The target was a helix-turn-helix domain protein from Alphaproteobacteria.

Target sequence: MLAKMGQAQSSETTELRQAAGAWMREAREARGISQRELAKLLQLDYYTFISQLENGRGRIPPNRYRDWAEALGMDHKIFAKQLLMYYDPVTYEILFADDVTAAGHQEG

Starting nanobody, numbered sequentially along the chain: QVQLVESGGGMVQPGGSLRLSCAASGFTLSTPYMSWVRRAPGKGPEWVSTIFIVLGRTYYADSVKGRFTISRDNAKNTLYLQMNSLKPEDTALYYCARPLLPFTRDFDYDYWGQGTQVTVSS

Modelled complex:
């Protein structure tokens, strides 16, 4: 039961961060590189930040999006759109859902 | 190796119902969304429905809203499309697909199934 005001949103945020992490892991593995190798490409002090992100903890800082997209071999716009969907799905829906659905949501 | 296999198509009379299934195998990717797309005879692809799997939010093209329901059984790794009140214009080859991003009209999907035929006629 989600009695507290933010509980449903917190659960959804956790699930979205886990999906983002899984997506990042798949992108890294598709490049054939380890977490340590990715950390080196990104000039991170520790690969544990990547491990945390892939397990759904934390987020990629927006000022590093270009670096991450390049390290993962992804188009910058696709990468940024994908992260917007995971990190702020309401804004993503506002920006991109209007053309294909108009009706938007599940029936209650 | 990722494979998507659709099933459940067939012939029905107008007003009838069908339930399509899309079984995923070799799927090591986690994705929060999956879509149904259809292709009617002599026409290009038309987006039908998308589910945001993690949140259970669903989205529908205006042409099917209120008649079709998308769902997923995560334990079975299977996507469904329940189609009620079928009309002749729903006749098409139906695909499940994973879009690169939801809500795009460019049909840029990285995985497609083979399709299952739905034919609605008297």
């Amino acid at each position: 039961m989600l009695a507290k005001m933010g509980q449903a949103q917190s659960s959804e945020t956790t699930e979205l961060r886990q999906a983002a992490g899984a997506w990042m892991r798949e992108a890294r593995e598709a490049r054939g590189i380890s977490q340590r190798e990715l950390a080196k490409l990104l000039q991170l002090d520790y690969y544990t930040f990547i491990s945390q992100l892939e397990n759904g903890r934390g987020r990629i800082p927006p000022n590093r999006y270009r670096d991450w997209a390049e390290a993962l071999g992804m188009d910058h716009k696709i990468f940024a759109k994908q992260l917007l969907m995971y990190y702020d799905p309401v804004t993503y829906e506002i920006l991109f859902a209007d053309d294909v659905t108009a009706a938007g949501h599940q029936e209650g | 190796q990722v494979q998507l296999v659709e099933s459940g198509g067939g012939m029905v009379q107008p007003g009838g119902s069908l339930r399509l299934s899309c079984a995923a195998s070799g799927f090591t990717l986690s994705t929060p969304y999956m879509s149904w797309v259809r292709r009617a005879p002599g026409k290009g692809p038309e987006w039908v429905s998308t589910i945001f799997i993690v949140l259970g939010r669903t989205y529908y093209a205006d042409s099917v809203k209120g008649r079709f329901t998308i769902s997923r059984d995560n334990a079975k790794n299977t996507l469904y499309l329940q189609m009620n009140s079928l009309k002749p214009e729903d006749t098409a080859l139906y695909y499940c697909a994973r879009p690169l991003l939801p809500f795009t009209r460019d049909f840029d999907y990285d995985y497609w199934g083979q399709g299952t035929q739905v034919t609605v006629s008297s």

Every structure and every effect on binding here was a computer prediction, and none was measured.

## Candidate 1: L101V and P102W

We began in the binder's CDR3, where L101V shortened a leucine and P102W put tryptophan in place of proline. Neither old residue had known partners, because the starting design, our first incumbent, could not be placed reliably on the target. Of the two designs, the better predicted binder was the incumbent. The candidate could not be placed either, so no contact explained the loss.

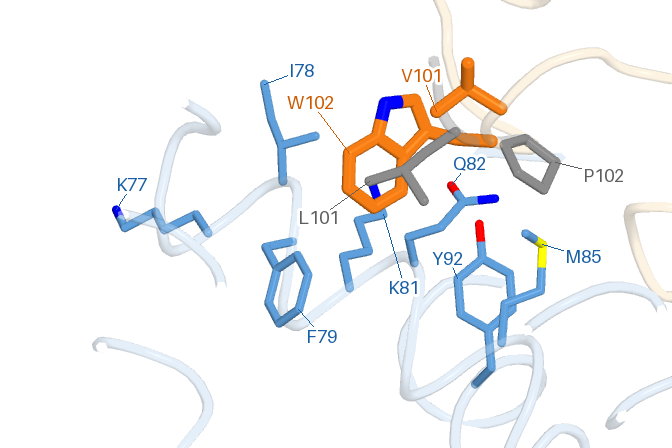
L101V and P102W near target Ile78, Lys81, Met85 and Tyr92, with old side chains gray, new ones orange and target residues blue. Only one of the repeated predictions is pictured each time, with dashes for its possible hydrogen bonds; only those that persist from model to model count as bonds in the text.

## Candidate 2: L55I

Next came L55I, which moved the branch point of a CDR2 side chain whose partners were unknown. The predicted call was no real change in binding. The docking remained uncertain, and the starting design stayed on as incumbent.

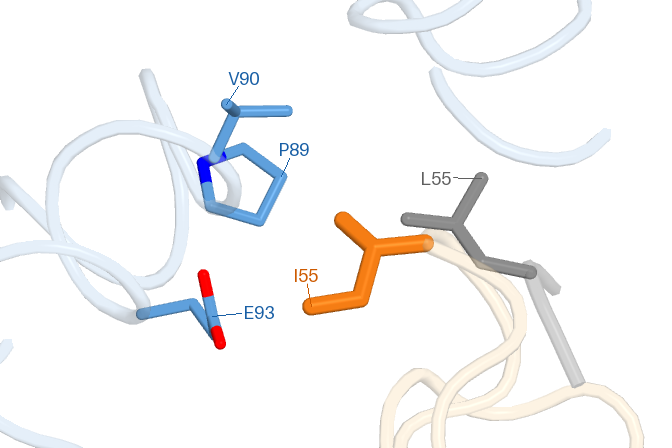
L55I beside target Pro89, Val90 and Glu93, with the old binder laid onto the new pose.

## Candidate 3: T104F

Back in CDR3, T104F exchanged a small polar residue, with no assignable contacts, for an aromatic one. The binder carrying it matched the incumbent in predicted binding. The added ring brought no dependable pose, and Thr104 stayed.

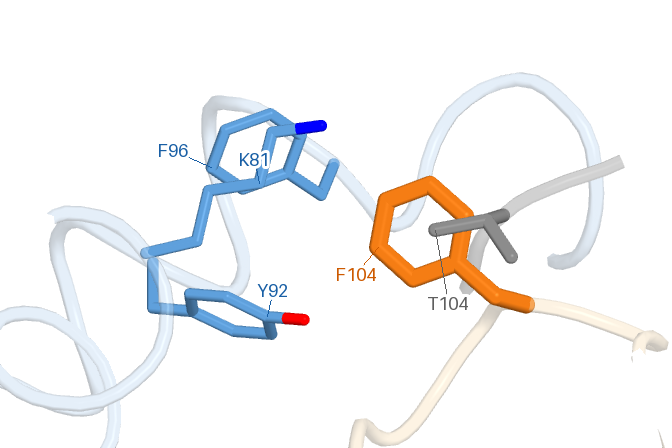
T104F with target Lys81, Tyr92 and Phe96.

## Candidate 4: T28R

T28R put a long, positively charged side chain into CDR1, where the threonine's surroundings were unresolved. Following this replacement, the target was expected to be bound about as well as by the incumbent. The new arginine made no lasting contact with the target, which may be why its charge mattered little. It was not kept.

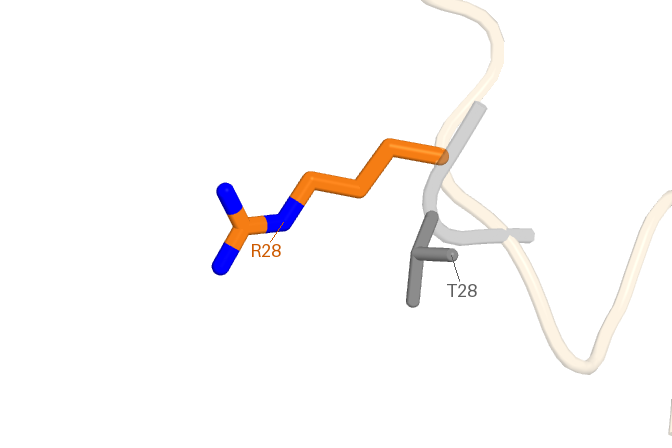
T28R, with the old binder laid onto the new pose and no target residue near enough to draw.

## Candidate 5: V54S and T58R

In CDR2, V54S traded a hydrophobic side chain for a polar one, and T58R added a charge. Neither original residue had a defined partner. Where both were made, predicted affinity was roughly preserved. With the complex still uncertain, there were no contacts to interpret, and neither replacement went forward.

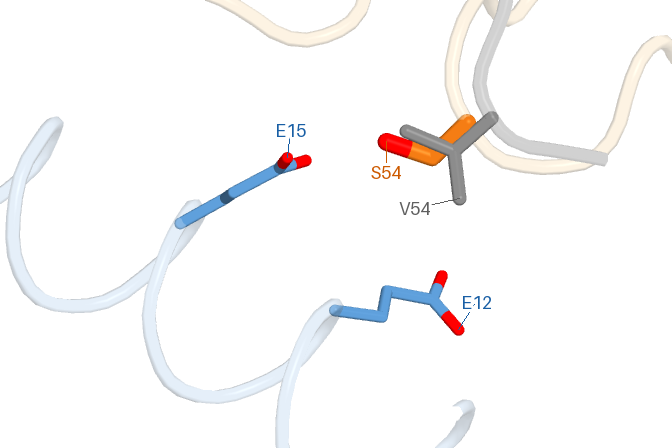
V54S near target Glu12 and Glu15, with the old binder superimposed on the new pose.

## Candidate 6: L29N and R57S

This candidate paired L29N in CDR1 with R57S in CDR2, again at positions without established contacts. Between it and the incumbent, neither emerged as the better predicted binder. The binder's Asn29 rested against target Gln18, while its Ser57 only grazed target Glu93. Such modest contacts apparently added little, or the two effects cancelled, and the incumbent stood.

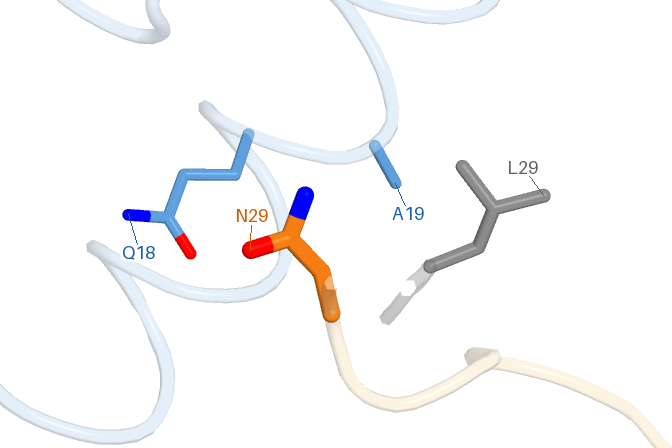
L29N by target Gln18 and Ala19, with the old binder laid onto the new pose.

## Candidate 7: R105A

We then looked at R105A, which cut a CDR3 arginine of unknown partners down to a methyl group. The prediction was that binding hardly changed. The alanine held no steady contact with the target, suggesting a position of little importance to the interface. Arg105 remained.

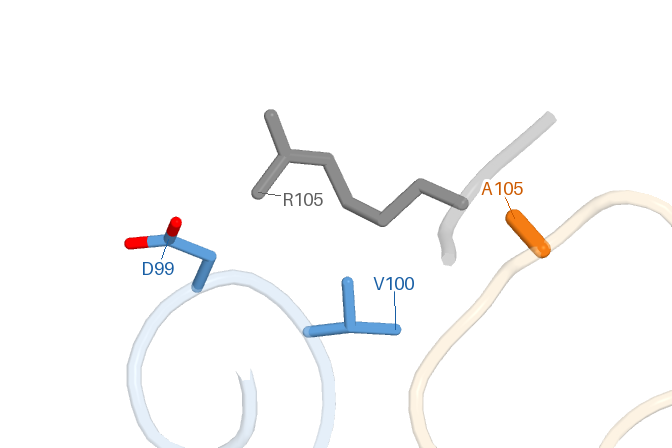
R105A with target Asp99 and Val100.

## Candidate 8: T28V and Y59P

T28V removed a hydroxyl in CDR1, and Y59P swapped a CDR2 tyrosine for proline. What the old residues touched was undetermined. The resulting binder ran about level with the incumbent in predicted binding. Neither new residue engaged the target consistently, and both were set aside. An incumbent so poorly docked may have had little to lose.

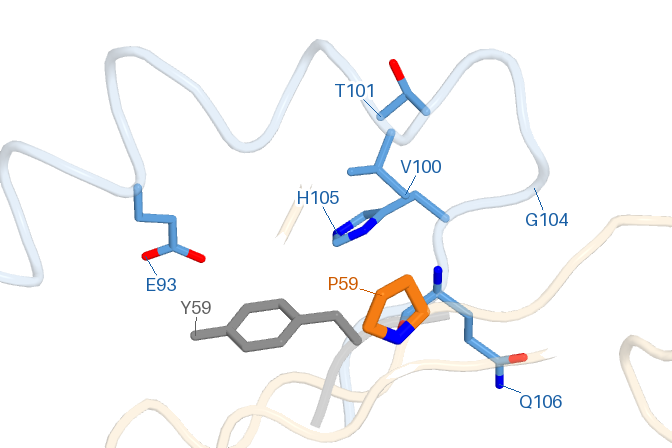
Y59P among target residues including Glu93, Val100 and Thr101.

## Candidate 9: P102M

P102M changed the CDR3 proline alone, its contacts still undefined. Following this replacement, the target was predicted to be bound worse than by the incumbent, so Pro102 stayed. No reliable pose showed why. Both candidates that removed this proline had lost ground, however, which hinted that its rigid ring helped to shape the loop.

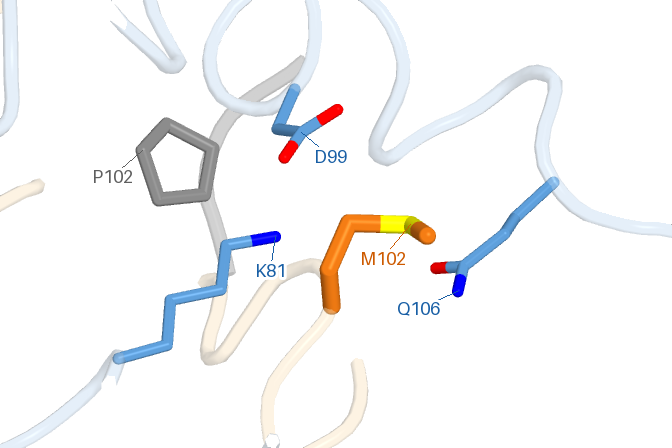
P102M with target Lys81, Asp99 and Gln106, the old binder overlaid on the new pose.

## Candidate 10: L29R and T58Y

L29R placed an arginine in CDR1, and T58Y a tyrosine in CDR2, replacing residues with no settled partners. With the two made together, predicted affinity climbed, and this candidate became the incumbent.

The binder now had a credible pose. Its Arg29 lay against target Ala19, Ala22 and Trp23, formed a salt bridge with Glu26 and hydrogen-bonded to Tyr86. Arginine plausibly suited this patch because it offers both a hydrocarbon stem for packing and a charged tip, which leucine lacks. The binder's Tyr58 touched Gly108 at the very end of the target. The arginine looked the more important, though this comparison did not separate them.

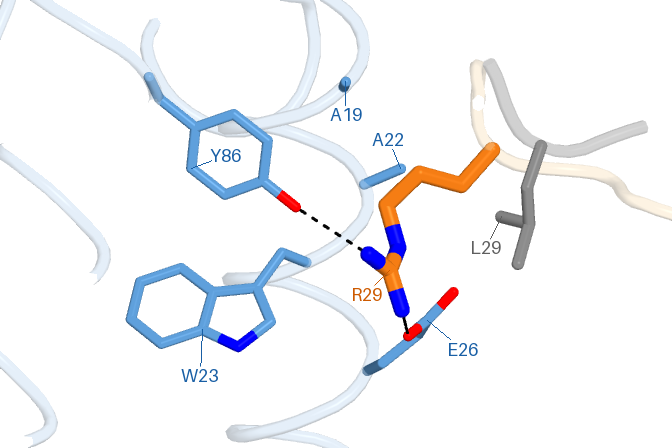
L29R with target Ala19, Ala22, Trp23, Glu26 and Tyr86, the old binder laid onto the new pose.

## Candidate 11: F52N

F52N replaced a CDR2 phenylalanine that had leaned on target Met85 and Glu93. Of the incumbent and this candidate, the better predicted binder was the candidate, and Asn52 was carried forward.

The asparagine hydrogen-bonded to target Glu93, and the pose shifted. The binder's Tyr33 gained packing and a hydrogen bond with that same glutamate, and its Arg29 gained packing against target Glu26 while losing the bond to Tyr86. Binder Pro32 and Leu101 both came away from target Met85. The likely lesson was that a carboxylate is better served by hydrogen-bond donors than by a nonpolar ring, even at some cost in packing.

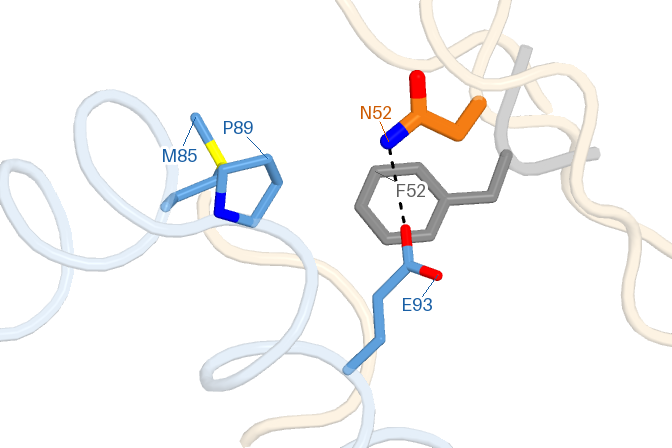
F52N with target Met85, Pro89 and Glu93.

## Candidate 12: R57D and L101T

R57D reversed the charge of a CDR2 residue that had formed a salt bridge with target Glu93. Alongside it, L101T shrank a CDR3 leucine that had nestled against target Ile78, Lys81, Gln82 and Tyr92, with a backbone hydrogen bond to that tyrosine. The predicted call was a large reduction in binding, and the incumbent stayed.

The candidate no longer docked convincingly. Aspartate could have repelled the glutamate, and threonine could have left the leucine's niche underfilled. Either or both might have been responsible.

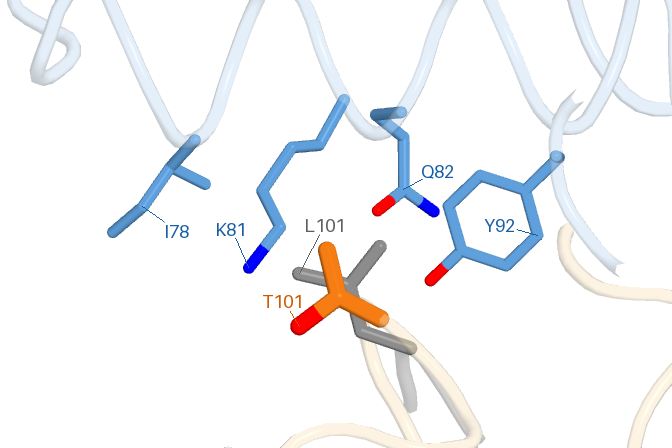
L101T with target Ile78, Lys81, Gln82 and Tyr92.

## Candidate 13: F103G

F103G removed the CDR3 ring that had covered target Phe96, Ala97 and Val100. This binder fell far short of the incumbent in predicted binding and was dropped. No trustworthy pose survived. Glycine probably left that hydrophobic stretch of helix bare, and may also have loosened the loop.

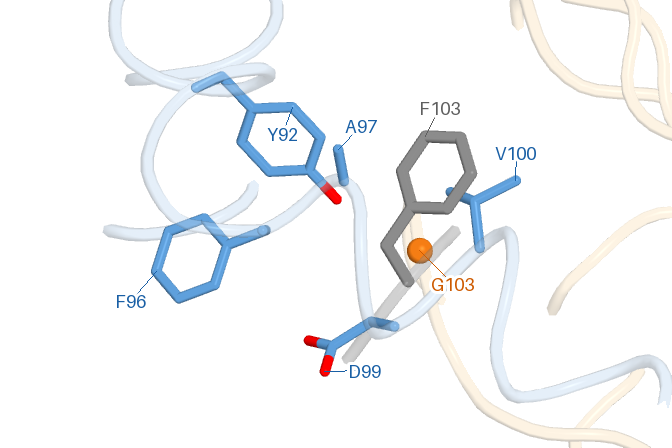
F103G with target residues including Phe96, Ala97 and Val100.

## Candidate 14: L55I and D106F

L55I returned, this time with D106F in CDR3. The binder's Leu55 had sat against target Pro89 and Val90, while its Asp106 had touched target Ile78 and formed a salt bridge with Lys81. After these replacements, the target was expected to be bound less well, and neither was kept.

In a shifted pose, Ile55 met target Glu12 and Pro89, and Phe106 found no stable partner. Binder Leu100 gained a backbone hydrogen bond to target Gln82, but Leu101 lost its own to target Tyr92. Packing also lapsed between binder Arg29 and target Ala22, and between binder Thr104 and target Phe96. The missing salt bridge was a reasonable suspect, although L55I had been neutral only in a design without a clear pose.

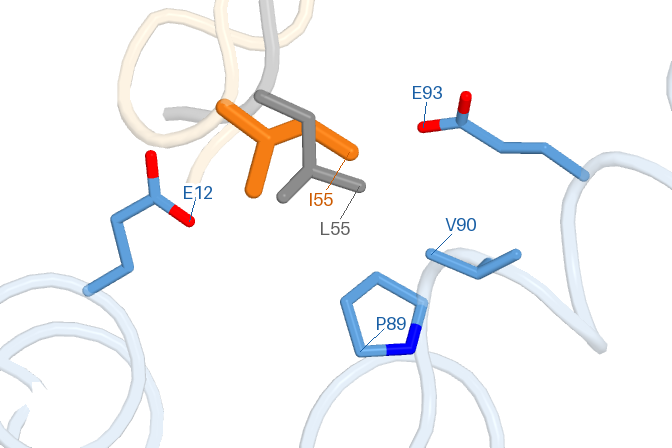
L55I with target Glu12, Pro89, Val90 and Glu93.

## Candidate 15: Y58T and L100I

Y58T restored the original CDR2 threonine, and L100I rebranched a CDR3 leucine. In the incumbent, neither outgoing residue had been in steady contact with the target. Where both replacements were made, predicted affinity rose, giving us a new incumbent.

Thr58 stayed clear of the target, and Ile100 just brushed target Gln82. The pose moved, bringing binder Pro32 back onto target Met85. The benefit may therefore have been indirect, and could not be assigned to either replacement. Evidently the tyrosine at binder position 58 was dispensable here.

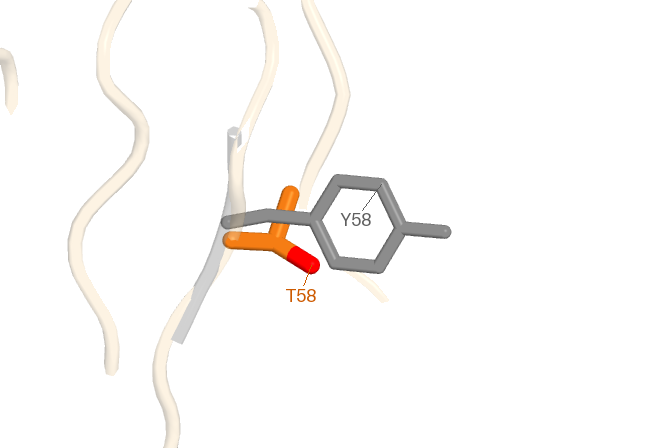
Y58T, with no target residue close enough to draw.

## Candidate 16: Y33L

Y33L replaced the CDR1 tyrosine that had packed against target Met85 and Glu93 and hydrogen-bonded to the latter. Of the two designs, the incumbent was by far the better predicted binder, and it was retained. The candidate lost any dependable placement. Leucine has neither a flat ring nor a hydroxyl, so it presumably could not serve the methionine and the glutamate together.

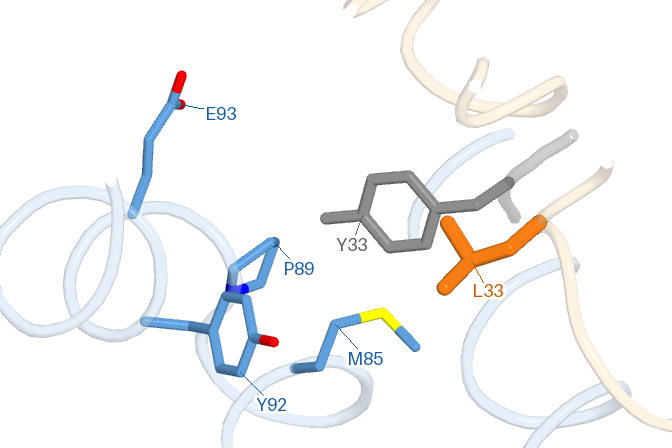
Y33L with target Met85, Pro89, Tyr92 and Glu93.

## Candidate 17: P32A

Next door, P32A changed a proline that had contacted target Leu16, Met85 and Tyr86. The predicted call was enhanced binding, and this candidate took over as incumbent.

The alanine kept only the contact with target Tyr86, and binder Thr104 left target Tyr92. However, binder Ser30 now settled against target Ala22 and Trp23 and hydrogen-bonded to Glu26. Releasing the proline's backbone constraint probably let CDR1 seat itself better, even though the replaced residue touched less.

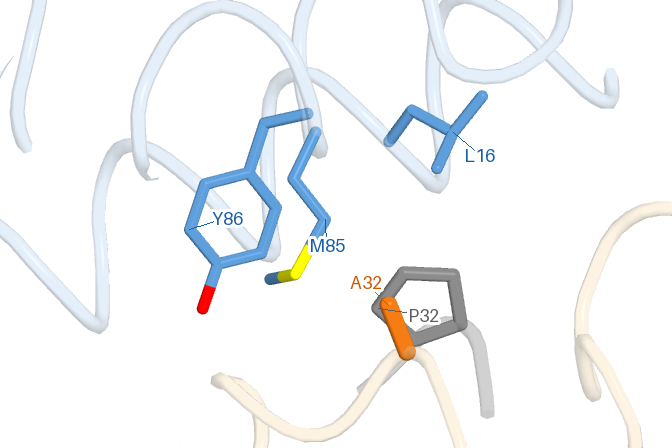
P32A with target Leu16, Met85 and Tyr86.

## Candidate 18: I100Y

I100Y put an aromatic ring at a CDR3 position that had by then acquired a backbone hydrogen bond to target Gln82. The binder carrying it roughly equalled the incumbent in predicted binding, so Ile100 stayed.

The tyrosine only skimmed target Ile78 and Gln82. Target Tyr92 gained packing from binder Thr104 and lost it from binder Leu101, while the binder's framework Trp47 parted from target Val100. The extra bulk seemed to rearrange contacts without a net benefit.

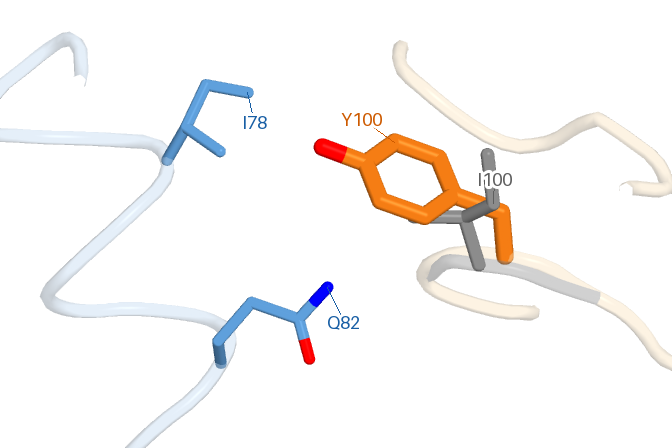
I100Y with target Ile78 and Gln82.

## What the predictions favored

The best design overall was candidate 17, which carried L29R, P32A, F52N and L100I. It had a confidently modelled interface and was predicted to bind far better than the start.

Final sequence: QVQLVESGGGMVQPGGSLRLSCAASGFTRSTAYMSWVRRAPGKGPEWVSTINIVLGRTYYADSVKGRFTISRDNAKNTLYLQMNSLKPEDTALYYCARPILPFTRDFDYDYWGQGTQVTVSS

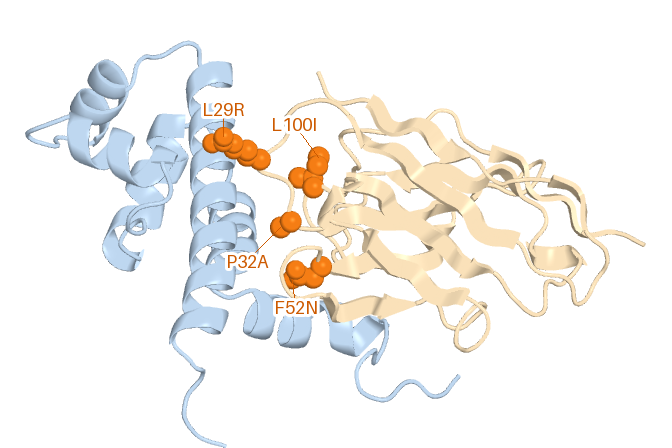
The whole final complex, with the target pale blue, the binder pale orange and side chains that differ from the start as orange spheres.

So what did this target want? The predictions favored hydrogen-bond donors and a positive charge around target Glu93, supplied by binder Tyr33, Asn52, Tyr59 and Arg57. Along the target's helical surface from Ile78 to Ala97, they favored hydrophobic packing from binder Leu101, Pro102 and Phe103, supported by Thr104, with the acidic Asp106 facing target Lys81. Binder Val54 and Leu55 added packing around target Glu12, Leu16 and Pro89, and binder Trp47 covered target Val100.

In CDR1, they favored a small alanine at position 32 and a polar partner for target Glu26. Binder Arg29 first filled that role, but in the final model Ser30 held the patch and also made a backbone hydrogen bond to target Tyr86.

The replacements to avoid were those that stripped the rings from binder positions 33 and 103 or removed Pro102. On the less certain evidence of paired replacements, the predictions also argued against an acid at 57, a smaller side chain at 101 and the loss of the acid at 106.